# Mutating a minibinder against a four-helix bundle copper-binding protein

The target is a four-helix bundle copper-binding protein from Planctomycetota.

Target sequence: MDRRNVISALAAAPAAVMASTAVRADDHQHSHSHTDGLDLRCALTCSDCVAHCENCVAACLEALADGMDDMMDCIKICQDCADICRACAASDARGGPMSASIMKLCIESCKRCVAECEKHDHPECQACAKACRACIEACQAEQ

Starting binder sequence: KKFKLNRAQLIIIYVALKNLKNQPLSPHQKKRYKKIFKKFQKRLKKQKKKKGGKFDKLLKKFKELL

Backbone model:
């Protein structure tokens, strides 16, 4: 619910333009994505990355609780990544004065998160790595 | 394959669980996190028995996450 409301509010343009991500997806073409509106891809992929990093932390915690592999590095790296991506999403969305610096840190943190999460067979870790790659791509395109 | 968690690691785990619990949670996430917490509570109780009351404060804090 809140994500849909945030997307609607941020896109401020006619609700039909962002009435669904699908409507915005139709706008991902060469000529009109010529960025007439706000480019929120870095912010939105960072928000998605936060959710995946938190899920990955939960999976690593569960594995530790079951006495399996040592997941402490994954927990620490994914917690950092979630915190940094949360800051990046917020700063980028408002065009904050620190957004460029936070975005660089976010890209670096996501790269570390990809490298760590790919070591682990848990579905949440693999999904987190995929989300972090998407975040890297979206934020690099904005730089 | 099971390894022993030291006090510093348990504090990191507690903070991680608290941070996850403080997010808006779906019912599925609430069940999942509660299950994880109970597993760590059992591990901490087992470690407490071996080392006396060393982890009493941590055990109390884990209990409060429920």
């Amino acid at each position: 619910m809140d994500r849909r409301n945030v997307i609607s509010a941020l896109a401020a343009a006619p609700a039909a333009v962002m009435a669904s991500t699908a409507v915005r997806a139709d706008d991902h073409q060469h000529s009109h994505s010529h960025t007439d509106g706000l480019d929120l891809r870095c912010a939105l992929t960072c928000s998605d990355c936060v959710a995946h990093c938190e899920n990955c932390v939960a999976a690593c915690l569960e594995a530790l609780a079951d006495g399996m592999d040592d997941m402490m590095d994954c927990i620490k790296i994914c917690q950092d990544c979630a915190d940094i991506c949360r800051a990046c999403a917020a700063s980028d969305a408002r065009g904050g004065p620190m957004s460029a610096s936070i975005m660089k840190l976010c890209i670096e943190s996501c790269k570390r998160c990809v490298a760590e999460c790919e070591k682990h067979d848990h579905p949440e870790c693999q999904a987190c790595a995929k989300a972090c790659r998407a975040c890297i791509e979206a934020c690099q395109a904005e730089q | 394959k099971k390894f022993k968690l030291n006090r510093a690691q348990l504090i990191i785990i507690y903070v991680a669980l608290k941070n996850l619990k403080n997010q808006p949670l779906s019912p599925h996430q609430k069940k999942r996190y509660k299950k994880i917490f109970k597993k760590f509570q059992k591990r901490l109780k087992k470690q407490k028995k071996k080392k006396g009351g060393k982890f009493d404060k941590l055990l109390k804090k884990f209990k409060e996450l429920l």

Every structure and binding effect described here is a computed prediction, not a measurement.

1. Lys1Ser, Ile36Pro and Lys39Asp together send predicted binding sharply downward, and the mutant cannot be placed reliably on the target. In the starting binder, our first reference, Lys1 makes no steady contact. On the second helix, Ile36 rests against target Ala58, Leu61 and Glu62, while Lys39 forms salt bridges with target Glu62 and Asp66. Proline may disrupt the helix and aspartate may repel those acids, but the effects cannot be separated.

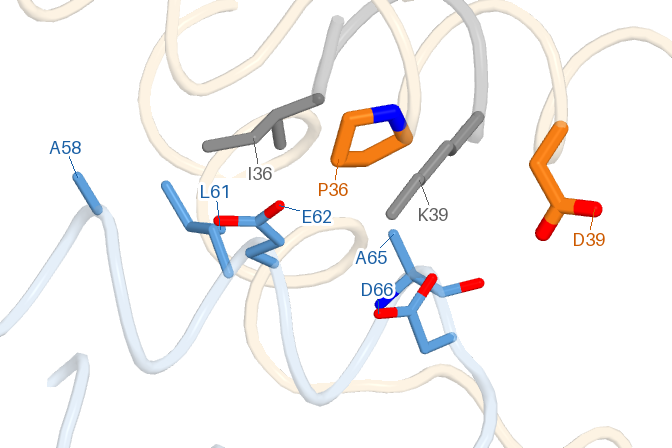
Ile36Pro and Lys39Asp overlaid on the reference pose, with old side chains gray, new ones orange, and target Ala58, Leu61, Glu62, Ala65 and Asp66 blue. The close-ups each come from a single predicted structure, whose polar contacts are dashed; the text counts only contacts that most of the models share.

2. With Leu17Ala, Lys39Arg and Phe40Met installed, the binder is predicted to be far inferior, with no dependable binding mode. In the reference, Leu17 on the first helix and Phe40 on the second both meet target Leu61, and Phe40 also covers Leu64 and Ala65. Arginine preserves the charge at position 39, so thinner hydrophobic packing is a plausible cause, though arginine's different shape could also matter.

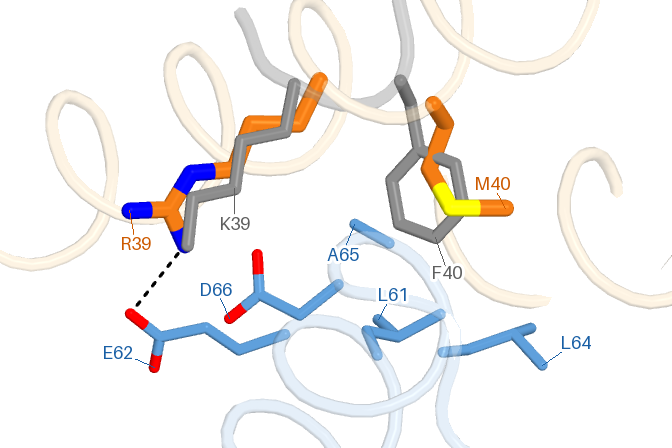
Lys39Arg and Phe40Met beside target Leu61, Glu62, Leu64, Ala65 and Asp66.

3. The Phe3Leu, Lys39Glu mutant loses much of its predicted affinity, and its position on the target is uncertain. Phe3, in the binder's opening loop, originally touches target Leu64 and Asp69, and leucine offers less surface. Glutamate at 39 would face the acids that lysine paired with, making repulsion a likely contributor.

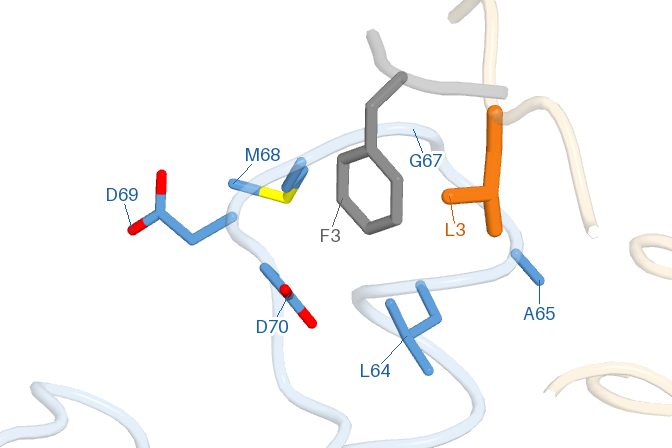
Phe3Leu overlaid on the reference pose near target Leu64, Ala65 and Asp69.

4. The binder is changed by Arg32Gly and Lys39Tyr, and severe impairment is predicted. No convincing complex emerges. Arg32, on the second helix, lies against target Ala58 and forms salt bridges with Glu62 and Glu124 in the reference. Both mutations remove a positive partner of Glu62, and glycine may also loosen the helix.

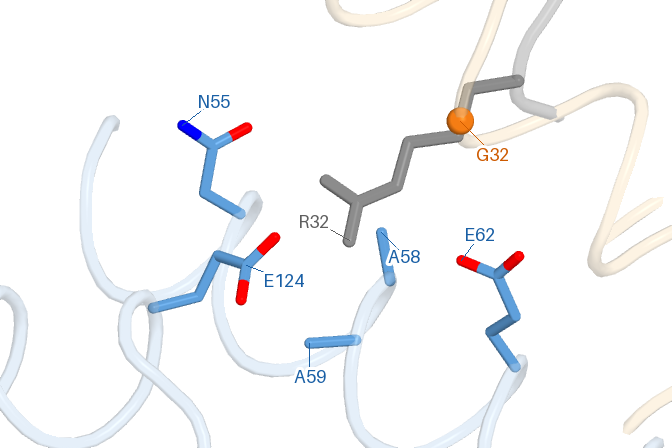
Arg32Gly overlaid on the reference pose near target Ala58, Glu62 and Glu124.

5. For Arg32Glu with Arg43Leu, modelled binding falls steeply, leaving no trustworthy pose. Glutamate at 32 would confront target Glu62 and Glu124 with their own charge. Farther along the same helix, Arg43 hydrogen-bonds to the backbone of target Leu64 in the reference, which a leucine side chain cannot do. Either change could be costly.

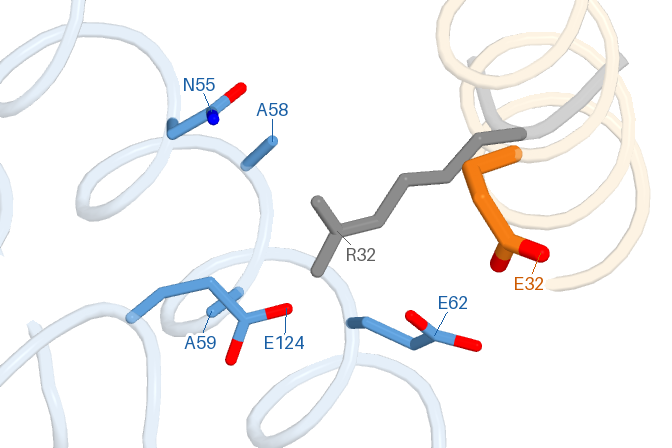
Arg32Glu overlaid on the reference pose near target Ala58, Glu62 and Glu124.

6. With Ile13Val and Lys35Arg installed, the binder is predicted to be superior. On the first helix, Ile13 touches target Leu61, Leu64 and Met72, whereas the smaller valine reaches only Leu61. On the second, Arg35 retains lysine's salt bridge to target Glu62. Binder Leu20 also loses contact with target Glu54. These contacts do not explain the gain, and neither mutation can be credited alone. This mutant becomes the reference.

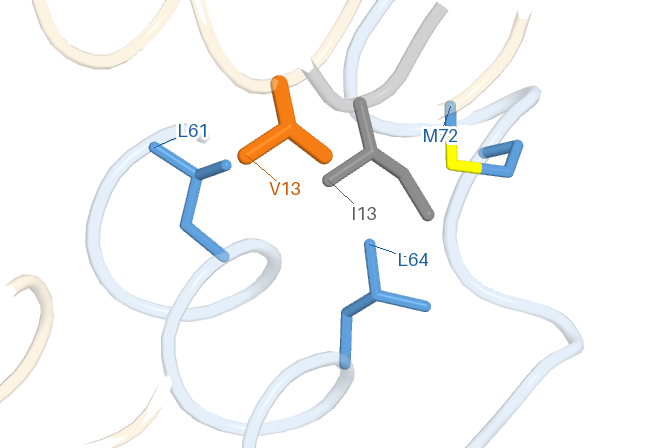
Ile13Val beside target Leu61, Leu64 and Met72.

7. The Gln9Leu, Lys39Asn, Arg43Thr mutant suffers a large predicted loss of affinity and has no well-defined placement. In the new reference, Gln9 on the first helix touches target Met72, Lys39 still pairs with Glu62 and Asp66, and Arg43 hydrogen-bonds to the backbone of Ala65 and Asp66. Asparagine and threonine are short and neutral, and probably cannot sustain those polar links.

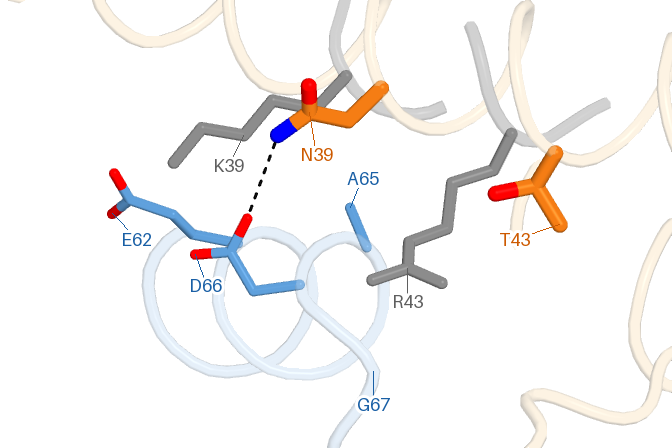
Lys39Asn and Arg43Thr beside target Glu62, Ala65, Asp66 and Gly67.

8. Gln23Glu and Arg32Met are introduced, and the expected result is much weaker binding, with the pose unresolved. Gln23, in the loop after the first helix, touches target Glu54, so an acid here risks repulsion. Methionine could mimic Arg32's packing against target Ala58 and Ala59, but not its salt bridges or its hydrogen bond to Asn55. All replacements of Arg32 so far remove its charge, though none does so in isolation.

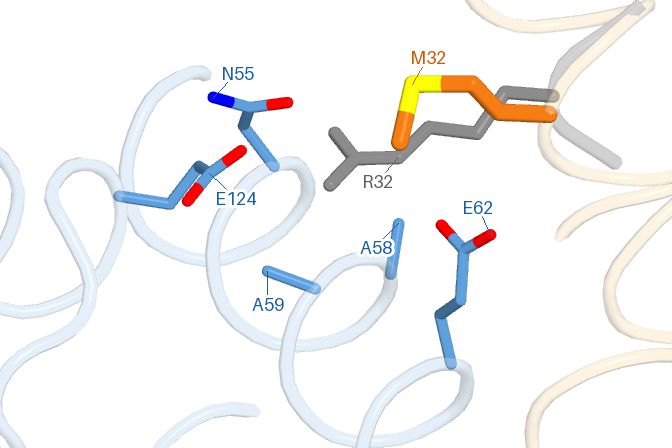
Arg32Met overlaid on the reference pose near target Asn55, Ala58, Ala59, Glu62 and Glu124.

9. Lys39Ile alone moves predicted binding downward. Isoleucine keeps the contact with target Ala65 but gives up both the packing and the salt bridges with Glu62 and Asp66. Added packing between binder Arg32 and Glu62 does not compensate. This single mutation suggests that a hydrocarbon side chain cannot replace lysine's combination of reach and terminal charge.

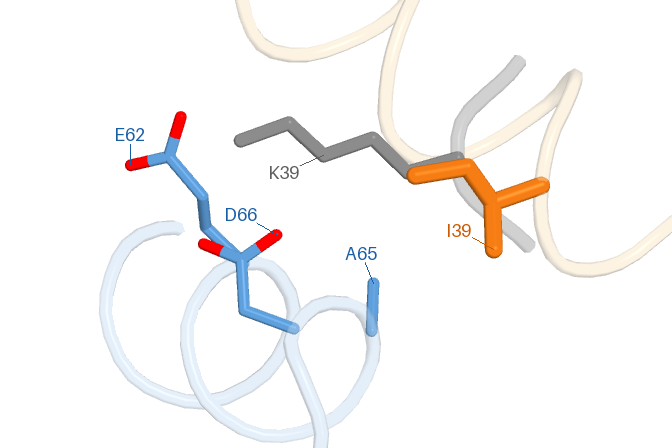
Lys39Ile beside target Glu62, Ala65 and Asp66.

10. With Leu17Arg and Arg43Tyr installed, the binder is expected to be far poorer, and no reliable arrangement is found. Arginine at 17 would bring a charge to the nonpolar contact with target Leu61. Tyrosine at 43 is more rigid than arginine and may be unable to reproduce its hydrogen bonds to the backbone of target Ala65 and Asp66.

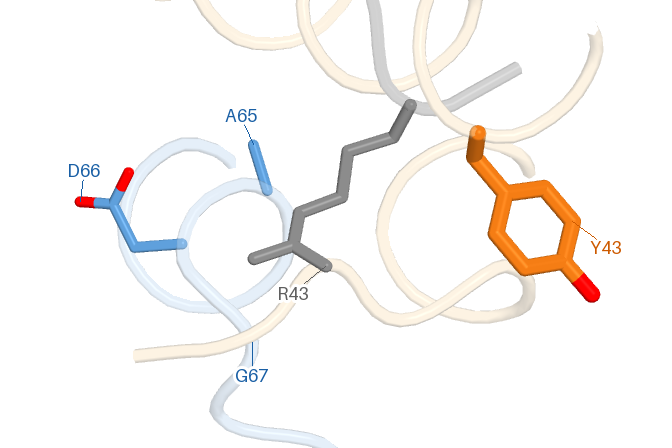
Arg43Tyr overlaid on the reference pose near target Ala65, Asp66 and Gly67.

11. The Ile12Val, Leu20Ile, Lys39Asn mutant loses a great deal of predicted affinity. The first-helix mutations preserve their partners: Val12 still meets target Met72 and Lys76, and Ile20 still meets Ala58. Asn39, however, only grazes target Ala65 and Asp66 and forms no salt bridge. That is the likeliest cause, in line with Lys39Ile, although the other mutations may contribute.

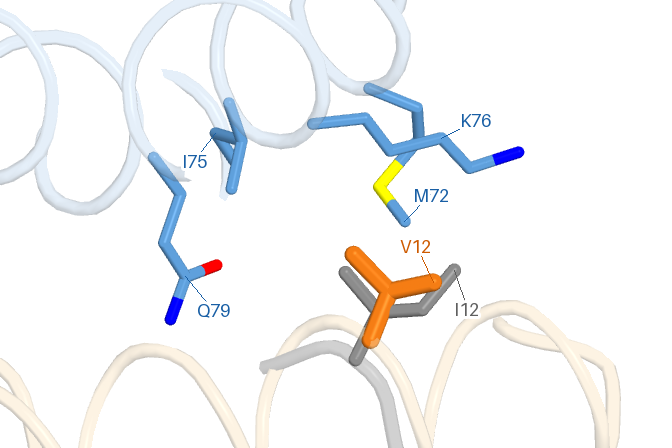
Ile12Val beside target Met72, Ile75, Lys76 and Gln79.

12. The binder receives Leu20Glu and Lys39Arg, and a major predicted impairment follows, with no credible pose. Leu20 contacts target Ala58, and an acid in its place would lie near target Glu54. Arginine could in principle keep Lys39's salt bridges, but it has now appeared in two much weaker mutants. Both carry other mutations, so its own effect remains unknown.

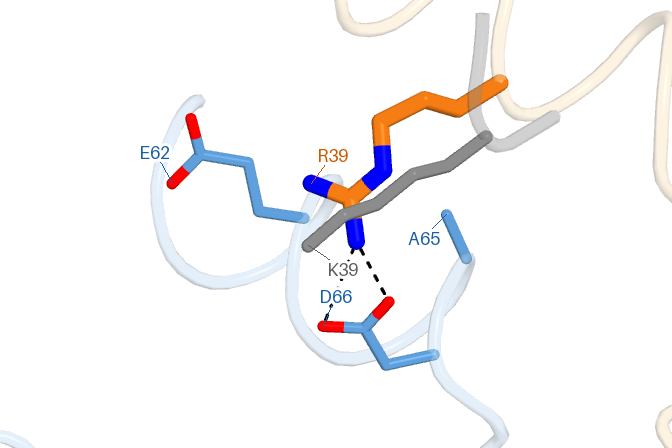
Lys39Arg beside target Glu62, Ala65 and Asp66.

13. For Leu5Met with Ile12Leu, the computed direction of binding is downward. In the opening loop, position 5 trades its contact with target Leu64 for one with Met72. Leu12 touches target Met72 and Lys76, just as isoleucine does. The lost Leu64 contact or an altered fit at 12 may matter, but the contacts give no clear explanation.

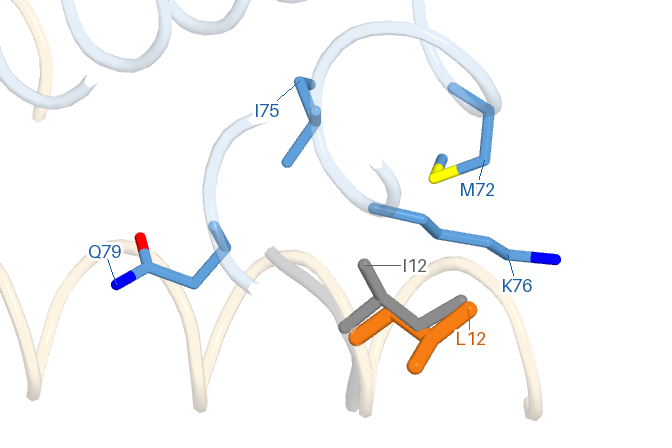
Ile12Leu beside target Met72, Ile75, Lys76 and Gln79.

14. With Phe40His alone, the binder is predicted to be far inferior. Histidine stays against target Leu64 and Ala65 but exchanges phenylalanine's packing against Leu61 for a hydrogen bond to that residue's backbone. Binder Tyr33 gains a contact with target Ala58. These additions apparently cannot repay the cost of putting a smaller, polar ring on a hydrophobic patch.

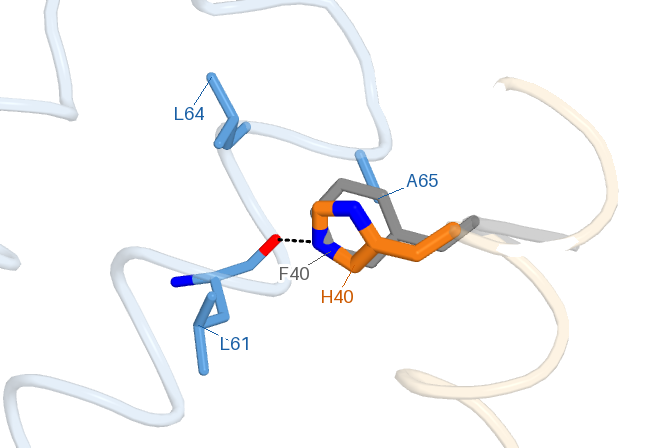
Phe40His beside target Leu61, Leu64 and Ala65.

15. The Leu20Gln mutant gains predicted affinity. Glutamine keeps leucine's contact with target Ala58 and adds hydrogen bonds to the side chain and backbone of Glu54. Its neutral amide probably suits this acidic edge because it can donate hydrogen bonds, which leucine, isoleucine and charged glutamate side chains cannot. This mutant becomes the reference.

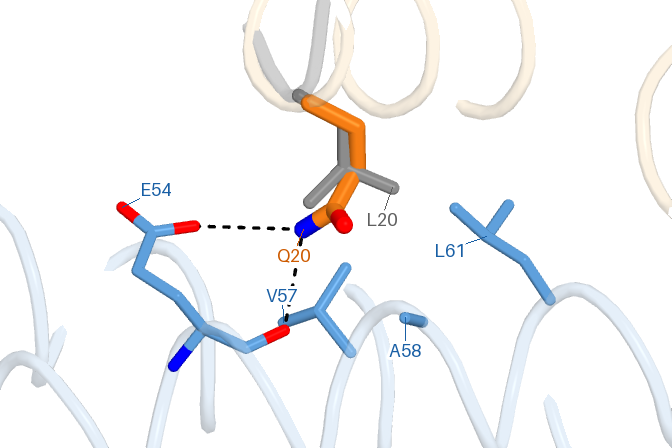
Leu20Gln beside target Glu54, Val57, Ala58 and Leu61.

16. The binder is changed by Lys4Pro, Gln9Glu and Asn19Arg, and enhanced binding is predicted. Position 4, in the opening loop, has no steady contact before or after, and Glu9 keeps the contact with target Met72. On the first helix, Asn19's hydrogen bonds to target Glu54 and Gln79 give way to Arg19's salt bridges with Glu54 and Asp83. Arg19 still touches Gln79, though it also approaches the like charge of target Arg86. Elsewhere, binder Phe3 shifts from target Leu64 and Asp69 to Ala65, and Arg43 gains a hydrogen bond to the Asp66 backbone. The salt bridges are a plausible source of the gain, but are not tested separately. All three mutations enter the reference.

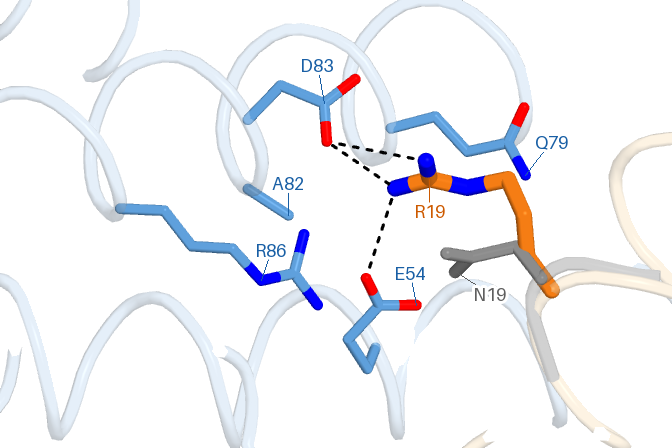
Asn19Arg beside target Glu54, Gln79, Asp83 and Arg86.

17. Phe40His with Lys61Ile drives modelled binding steeply downward. Binder position 61, on the third helix, makes no steady contact as either residue. His40 again trades packing against target Leu61 for a backbone hydrogen bond. Binder Phe3 also leaves target Ala65, Lys39 loses its packing against Glu62, and Arg43 loses its bond to the Asp66 backbone. Given its effect in mutant 14, histidine is the probable cause.

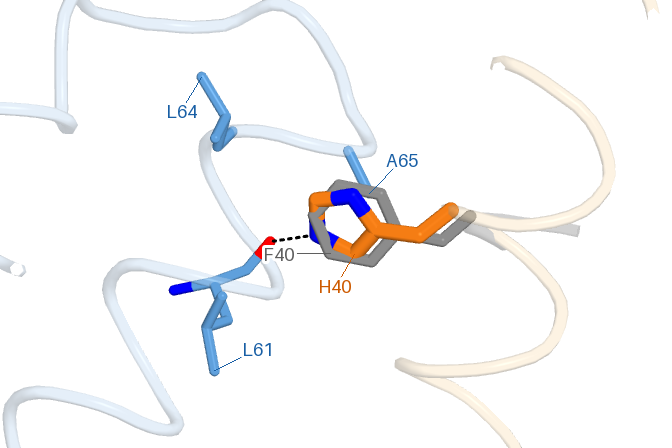
Phe40His beside target Leu61, Leu64 and Ala65.

18. With Gln23Leu and Phe40His installed, the binder is expected to be much weaker, and its pose cannot be established. In the reference, Gln23 hydrogen-bonds to target Glu54, an interaction unavailable to leucine's side chain. Histidine again replaces the phenyl ring over target Leu61, Leu64 and Ala65. Since Phe40His is damaging by itself, the cost of Gln23Leu is uncertain.

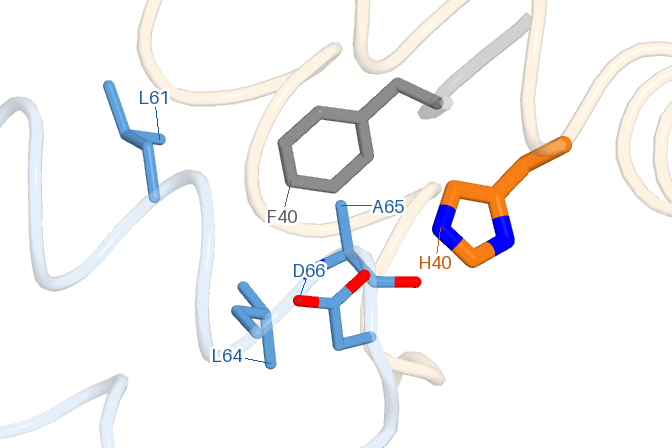
Phe40His overlaid on the reference pose near target Leu61, Leu64, Ala65 and Asp66.

The best design is mutant 16, which carries Lys4Pro, Gln9Glu, Ile13Val, Asn19Arg, Leu20Gln and Lys35Arg. It is predicted to bind far better than the starting binder, and its interface is modelled with confidence.

Final binder sequence: KKFPLNRAELIIVYVALKRQKNQPLSPHQKKRYKRIFKKFQKRLKKQKKKKGGKFDKLLKKFKELL

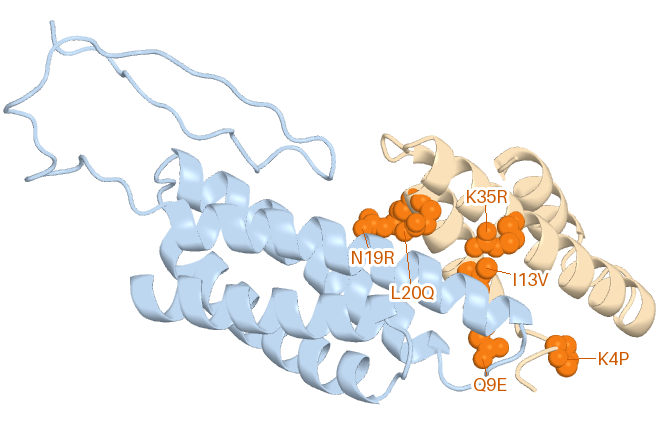
The final complex, with the target pale blue, the binder pale orange, and side chains that differ from the start shown as orange spheres.

Against this target, the predictions favor a hydrophobic center bordered by positive charges and hydrogen-bond donors. Binder Ala16, Leu17, Ile36 and Phe40 cover the patch around target Leu61, while Ile12 meets Met72 and Lys76. The firmest evidence is at position 40, where phenylalanine is strongly preferred to histidine.

Around that center, the predictions favor long, basic side chains: Arg32, Arg35 and Lys39 for target Glu62, with Arg32 also reaching Glu124 and Lys39 reaching Asp66. Arg43 supplies hydrogen bonds to the neighboring target backbone. At target Glu54, the favored binder residues are Gln20, Gln23 and Arg19, the last also pairing with Asp83. Of these polar choices, only Lys39 and Gln20 are supported by single mutations.

The predictions argue against a polar ring at 40 and against replacing Lys39, since every mutant that does so fares worse. More tentatively, they disfavor acids facing the target's acids, proline or glycine in the second helix, and the loss of Leu17, Arg32 or Arg43.